The binder, a nanobody, covered a mixed surface of strand, loop and helix on subunit IIB of a mannose/fructose/N-acetylgalactosamine PTS transporter from Fannyhessea vaginae. All structures shown, and all gains and losses in binding, were computed rather than measured.

Target: MSINVFRIDDRLIHGQVVTAWMNYADAQQVIVVDDKVAADAFQQTLLKMTTPKNILLKILSVNEAQVELQDEIKLRTIVIVRGPEQANAILFNNKVVNEINIGNMNMRPGKKRILDNLWLNDDEYKAMLDLIKKHIHLEYRTLPNDVPHDVDELLKGYAVN

Starting nanobody, numbered sequentially along the chain: QVQLVESGGGLVQAGGSLRLSCAASGIIFRYRAMAWYRQDPGKQRALVARIGVSGSTYYDDSVKGRFTISRDNAKNTVHLQMNSLKPEDTAVYYCNAPGLGRGGQYWGQGTQVTVSS

Backbone model:
Amino acid sequence: MSINVFRIDDRLIHGQVVTAWMNYADAQQVIVVDDKVAADAFQQTLLKMTTPKNILLKILSVNEAQVELQDEIKLRTIVIVRGPEQANAILFNNKVVNEINIGNMNMRPGKKRILDNLWLNDDEYKAMLDLIKKHIHLEYRTLPNDVPHDVDELLKGYAVN
Amino acid sequence: QVQLVESGGGLVQAGGSLRLSCAASGIIFRYRAMAWYRQDPGKQRALVARIGVSGSTYYDDSVKGRFTISRDNAKNTVHLQMNSLKPEDTAVYYCNAPGLGRGGQYWGQGTQVTVSS
């Protein structure tokens, strides 16, 4: 068994939402891939405090994830990354992930709104197109029981500056 | 129990057409993307076409313009219309429901398509 959910969420681990996905995936492990958190012991401690005690938490830099995700993952695992650029970097030689859940991409200056919790700038848009070229289906939903949206359909409305 | 059952394969002359069907049970079909893959002898399965929950489609460049994927949510079926078939389209074709983990990726048993010159 291997990666049971690959999720983009710019909040990384967010309370009730990630717990719902852990239950959906019957997860034993959560792997968070983020260069800033991997270098920051305080942020790592905060993530550990918000992760259920029965779940193994692993925090990796992008470079570490590029190595570790090439190997077979034995535990039922959720992988969480902050954005589509990190997903592309991790999945550079992808043969196993055929679907990514887009959960949350917050508003920031310079981003365009696609949905309430899905905001993109041009670089993120291009990164999503690259994921689609890797034959990965991108779905948007916050919770496992929400009706999913096809992200490639949502992207048709995006205008590059 | 999830089942994906393909039908419609067979032998056809180059330039001909076939229509593959896949009946799905045991999933909430309207919430799942569906796909067709094919496997040449000695090779890994390769994506042919994918259709999302909204009907958005994606095609491999080798089949674009010749193949059409469609879905019928009332009947829980996905179809692949294959026109202008070439000998290089000869493969086992698999129905797939993309996904990871417990909601899981699912595969049909495969159906043989053989295109004679």

At the outset, CDR3 lay against target residues Ile3 to Val5, Tyr24, Val97 and Asn98. CDR2 reached the acidic Asp150, Asp152 and Glu153, and shared the region around His135, His137 and Pro148 with CDR1 and the framework. Each round mutated the reference, meaning the best design so far. Mutated positions always belong to the binder.

## Round 1

Ala33 to Asp, Gly99 to Pro and Leu100 to Ile were introduced together. Ala33 had rested on target His137, the Gly99 backbone had hydrogen-bonded to target Asn98, and Leu100 had contacted target Ile3, Asn4, Val5 and Val97. The prediction was a large regression from the reference. No reliable binding mode emerged. Proline, which is rigid and lacks a backbone NH, may have disturbed the Asn98 bond, but the three effects could not be separated.

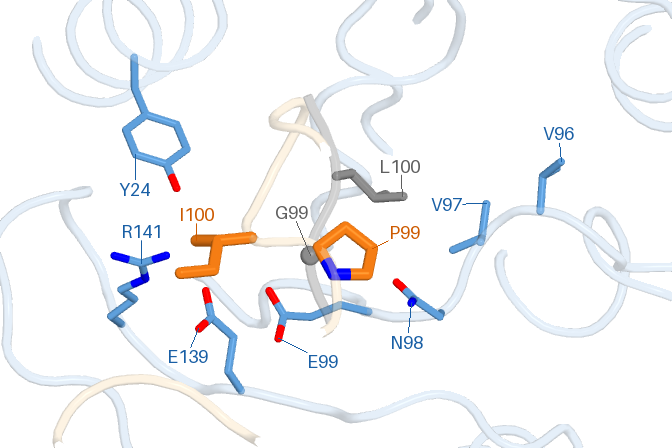
Leu100 to Ile and Gly99 to Pro, overlaid on the reference pose near target Asn98 and Glu99, with old side chains gray, new ones orange and target residues blue. Dashes in these pictures mark polar contacts in a single prediction; a bond that most other predictions lack is treated as absent in the text.

## Round 2

Asn96, at the base of CDR3, only grazed target Asn98 and was changed to Thr. With Thr96 in place, the binder was predicted to underperform the reference by a wide margin. Its placement on the target became uncertain. So faint a contact did not explain the loss, though a β-branched residue might have altered the loop's shape.

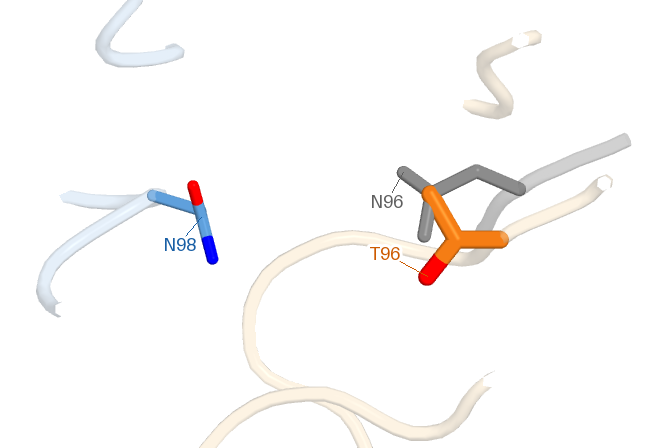
Asn96 to Thr beside target Asn98.

## Round 3

Leu100, which lay against target Ile3, Asn4, Val5 and Val97, was changed to Thr. The mutation boosted predicted affinity, and this variant became the reference. Thr100 packed against target Glu99 and Glu139 and hydrogen-bonded to both, suggesting that a polar group suited these acidic strand residues. Binder Gly101 lost its backbone bond to target Asn4, but binder Tyr37 and Asn96 gained hydrogen bonds to target Asn98, and binder Gln105 bonded to the target Val96 backbone.

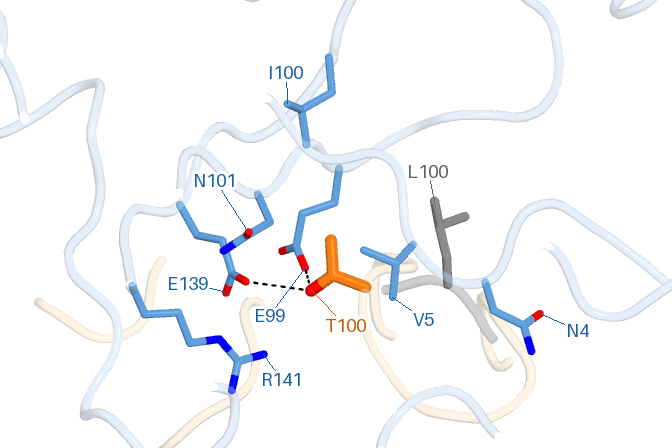
Leu100 to Thr among target Val5, Glu99 and Glu139.

## Round 4

Ser56 in CDR2, hydrogen-bonded to target Asp150 and Asp152, was changed to Val. Swapping in Val56 gave a stronger predicted binder, and the mutation was kept. Valine lay against target Asp150, Asp152 and Glu153. Its added contact surface may have been worth more than exposed hydrogen bonds, for which water competes. Meanwhile, binder Thr100 gained contact with target Trp21 and lost its bond to target Glu139.

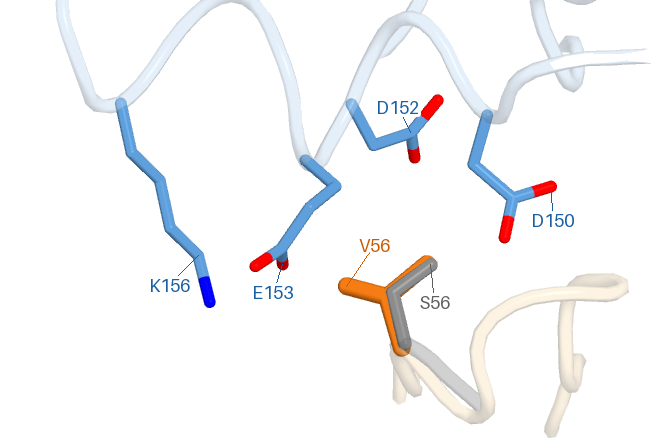
Ser56 to Val beside target Asp150, Asp152 and Glu153.

## Round 5

Gly104, in marginal contact with target Asn4, was changed to Asn. With Asn104 installed, the binder proved far inferior in the prediction. The new amide hydrogen-bonded to target Tyr24, but binder Thr100 lost its bonds to target Glu99 and its contact with target Trp21. In this version of CDR3, the new bond apparently came at the expense of more valuable ones.

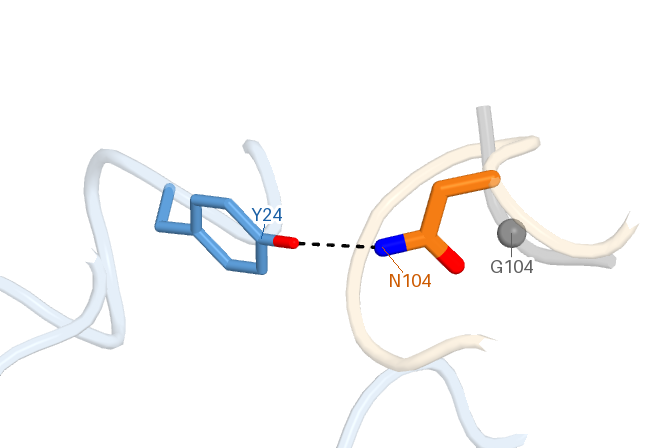
Gly104 to Asn near target Tyr24, with the reference overlaid on the new pose.

## Round 6

Val53 to Thr, Val56 to Ser and Gly99 to Pro were combined. Val53 had touched target Pro148 and bonded through its backbone to target Asp150, Val56 had covered the acidic patch, and Gly99 had bonded to target Asn98. The computed result was a steep regression, with no dependable pose. The set reversed the gain of round 4 and repeated the proline of round 1, either of which may have contributed.

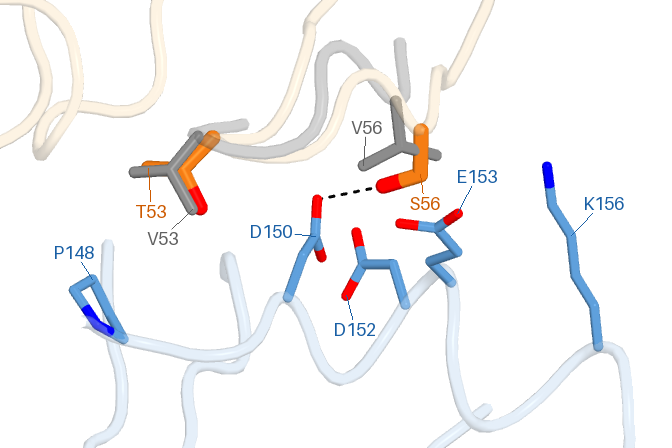
Val56 to Ser and Val53 to Thr near target Pro148, Asp150 and Asp152.

## Round 7

The mutations were Tyr31 to Arg, Arg50 to Pro and Pro98 to Tyr. Tyr31 had lain on target Val147 and Pro148, Arg50 had contacted target His137 and formed a salt bridge with target Asp152, and Pro98 had touched target Glu99. The variant was predicted to fall far short of the reference and could not be placed with confidence. Proline at 50 removed a complementary charge and may have distorted its strand, although no mutation was tested alone.

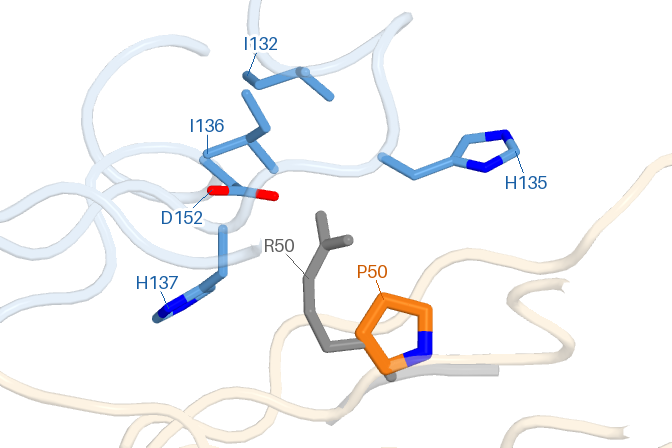
Arg50 to Pro, overlaid on the reference pose near target His137 and Asp152.

## Round 8

Gly103, which just brushed target Asn4, was changed to Glu. The mutation severely compromised predicted affinity, leaving no well-defined complex. The original contact offered little explanation, but a carboxylate may have been a poor match for the uncharged surface around target Asn4 and Tyr24.

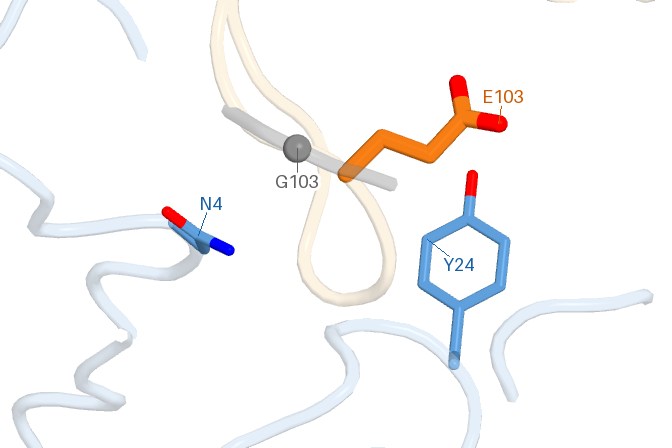
Gly103 to Glu, overlaid on the reference pose near target Asn4 and Tyr24.

## Round 9

Tyr31 to Ile, Pro98 to Gln and Thr100 to Lys were made together. Tyr31 had contacted target Val147 and Pro148, and Pro98 target Glu99. Thr100 had sat among target Val5, Trp21, Glu99 and Glu139, bonding to Glu99. These swaps left a much weaker predicted binder with no settled orientation. Lysine might have been expected to suit the glutamates, but its length, or the loss of either ring, could have outweighed that attraction.

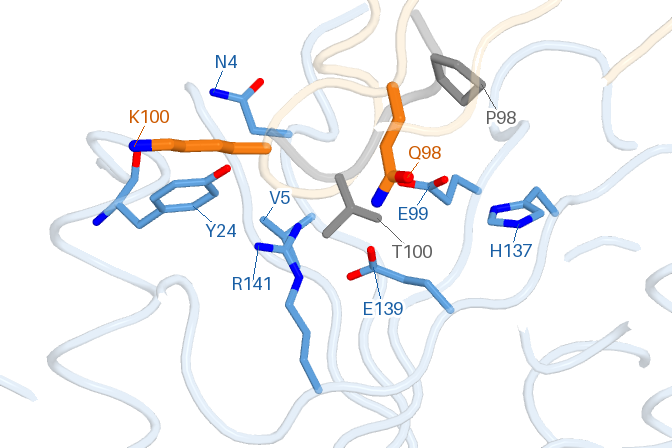
Thr100 to Lys and Pro98 to Gln, overlaid on the reference pose near target Glu99 and Glu139.

## Round 10

Gln105, hydrogen-bonded to target Asn98 and the target Val96 backbone, was changed to Glu. With Glu105 installed, the binder was modelled as greatly inferior, and its pose was unresolved. Glutamate has nearly the shape of glutamine but no side-chain donor, so it probably could not satisfy a backbone carbonyl as the amide could.

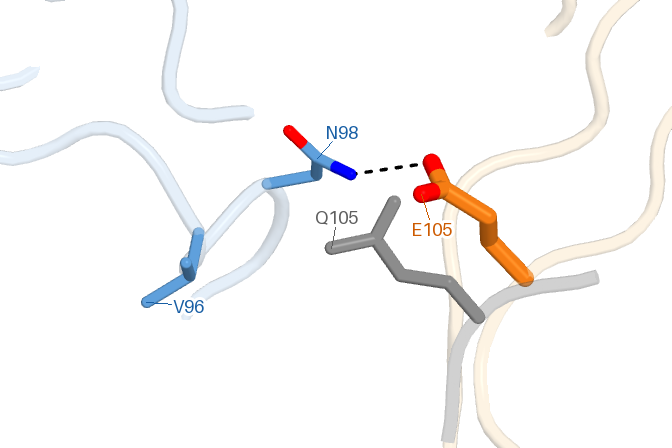
Gln105 to Glu beside target Val96 and Asn98.

## Round 11

Gly55 in CDR2, which skimmed target Asp150, was changed to Asn. The prediction was a regression, though a less severe one. Asn55 remained at the fringe of the interface, while binder Tyr58 gained a hydrogen bond to target His135 and lost contact with target Ile132. A small shift of the loop may have cost useful hydrophobic packing.

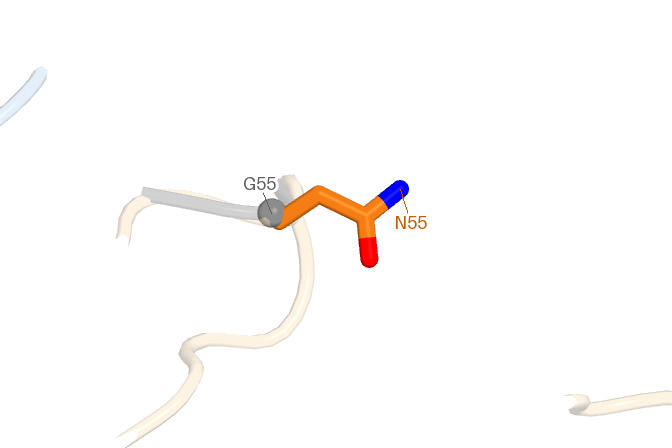
Gly55 to Asn, with no target residue near enough to be drawn.

## Round 12

Thr100 to His, Gly103 to Trp and Gly104 to Asn were combined. Thr100 had bonded to target Glu99 and touched target Val5, Trp21 and Glu139, whereas both glycines had scarcely reached target Asn4. With these in place, the binder was predicted to outperform the reference and replaced it.

His100 nestled against target Val5, Glu99, Ile100 and Asn101, hydrogen-bonding to Glu139 and the Phe6 backbone. Trp103 lay across target Asn4, Tyr24 and Ala25, and Asn104 made only light contact. Binder Gly99 gained backbone-to-backbone bonds with target Asn98 and Glu99, and binder Arg102 met target Val96. The rings plausibly filled space that smaller residues had left open, though neither was tested alone. Asn104, unfavorable by itself in round 5, was at least tolerated here.

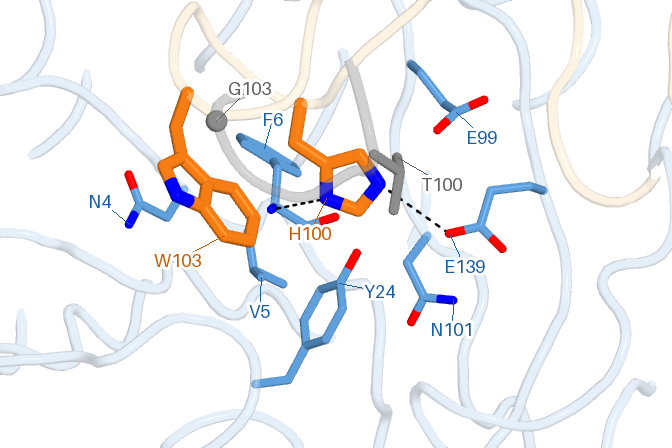
Thr100 to His and Gly103 to Trp near target Phe6, Tyr24 and Glu139, with the previous reference overlaid on the new pose.

## Round 13

The mutations were Asn96 to His, Gly101 to Leu and Trp103 to Leu. Asn96 had bonded to target Asn98, Gly101 had lightly touched target Ile3 and Val96, and Trp103 had covered target Asn4, Tyr24 and Ala25. The set sharply reduced predicted affinity, and no credible pose was found. Loss of the amide, crowding at 101 or a smaller surface at 103 could each have been responsible.

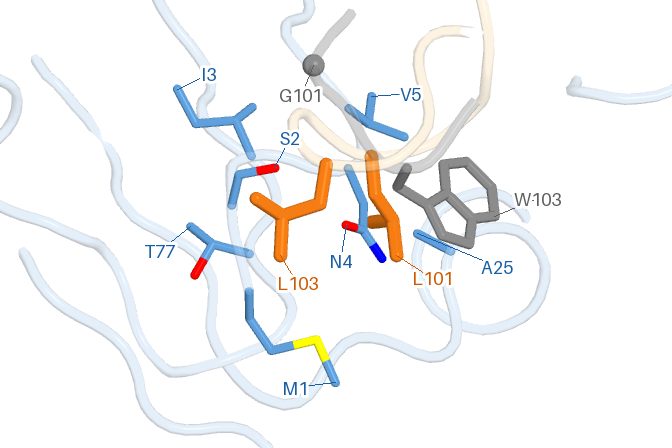
Trp103 to Leu and Gly101 to Leu, overlaid on the reference pose near target Ile3, Asn4 and Ala25.

## Round 14

Gln105, still bonded to target Asn98 and the target Val96 backbone, was changed to Thr. Swapping in Thr105 gave a far weaker predicted binder. Threonine hardly reached target Asn98, and binder Tyr37, Asn96 and Gly99 also lost hydrogen bonds to that residue. New bonds from binder His100 to target Glu99 and binder Asn104 to target Tyr24 did not compensate. Taken with round 10, this suggested that position 105 needed both length and a donor.

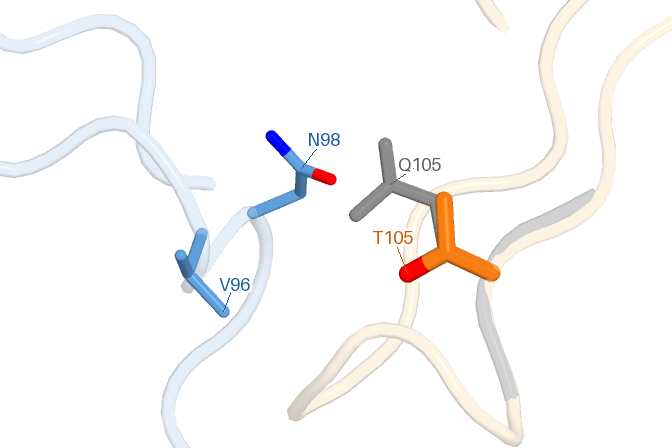
Gln105 to Thr beside target Val96 and Asn98.

## Round 15

Asn96, hydrogen-bonded to target Asn98, was changed to Ser. With Ser96 installed, the binder was predicted to be much inferior. Serine made no stable target contact, and target Asn98 lost its bond to binder Tyr37, its contact with binder Pro98 and its backbone pairing with binder Gly99. Binder His100 and Asn104 formed new bonds, without rescue. As threonine had also fared poorly, a short hydroxyl side chain seemed unable to replace this amide.

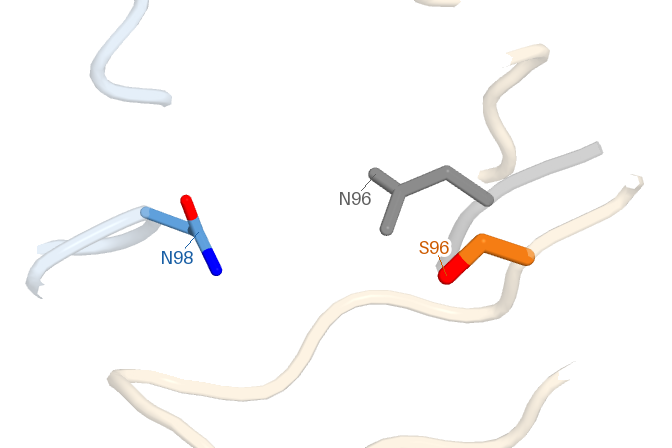
Asn96 to Ser beside target Asn98.

## The resulting design

The best design overall came from round 12 and differed from the start by Ser56 to Val, Leu100 to His, Gly103 to Trp and Gly104 to Asn. Its interface was modelled with confidence, and its predicted binding was far better than that of the starting nanobody.

Final sequence: QVQLVESGGGLVQAGGSLRLSCAASGIIFRYRAMAWYRQDPGKQRALVARIGVSGVTYYDDSVKGRFTISRDNAKNTVHLQMNSLKPEDTAVYYCNAPGHGRWNQYWGQGTQVTVSS

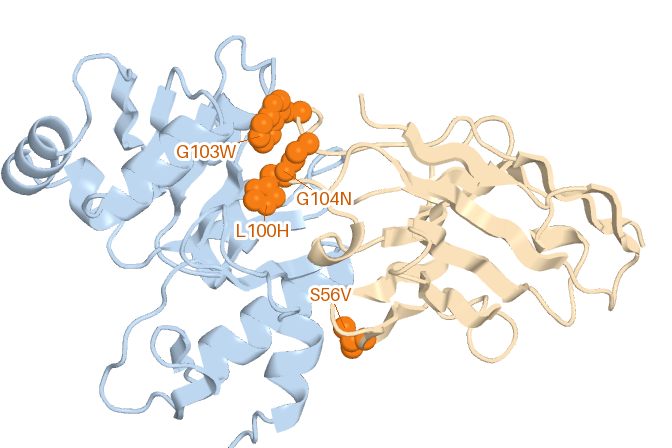
The final complex, with the target pale blue, the binder pale orange and side chains that differ from the start as orange spheres.

## What the predictions favored

The predictions favored a hydrogen-bond network around target Asn98, supplied by binder Tyr37, Asn96, Gln105 and the Gly99 backbone. They preferred a polar residue at binder position 100, Thr or His, facing target Glu99 and Glu139. The best design paired His100 with a broad aromatic at 103 over target Tyr24. At the acidic helix, valine was preferred to serine at 56, alongside the Arg50 salt bridge to target Asp152 and bonds from binder Val53 and Ser54 to target Asp150. Binder Tyr31 and Tyr58 provided packing on target Pro148 and Ile132, respectively.

The predictions disfavored shortening or replacing the amides at 96 and 105, glutamate at 103, and asparagine alone at 55 or 104. Proline at 50 or 99 was also suspect, although it appeared only in combinations. A new hydrogen bond was not enough when it displaced the contacts around target Asn98 and Glu99.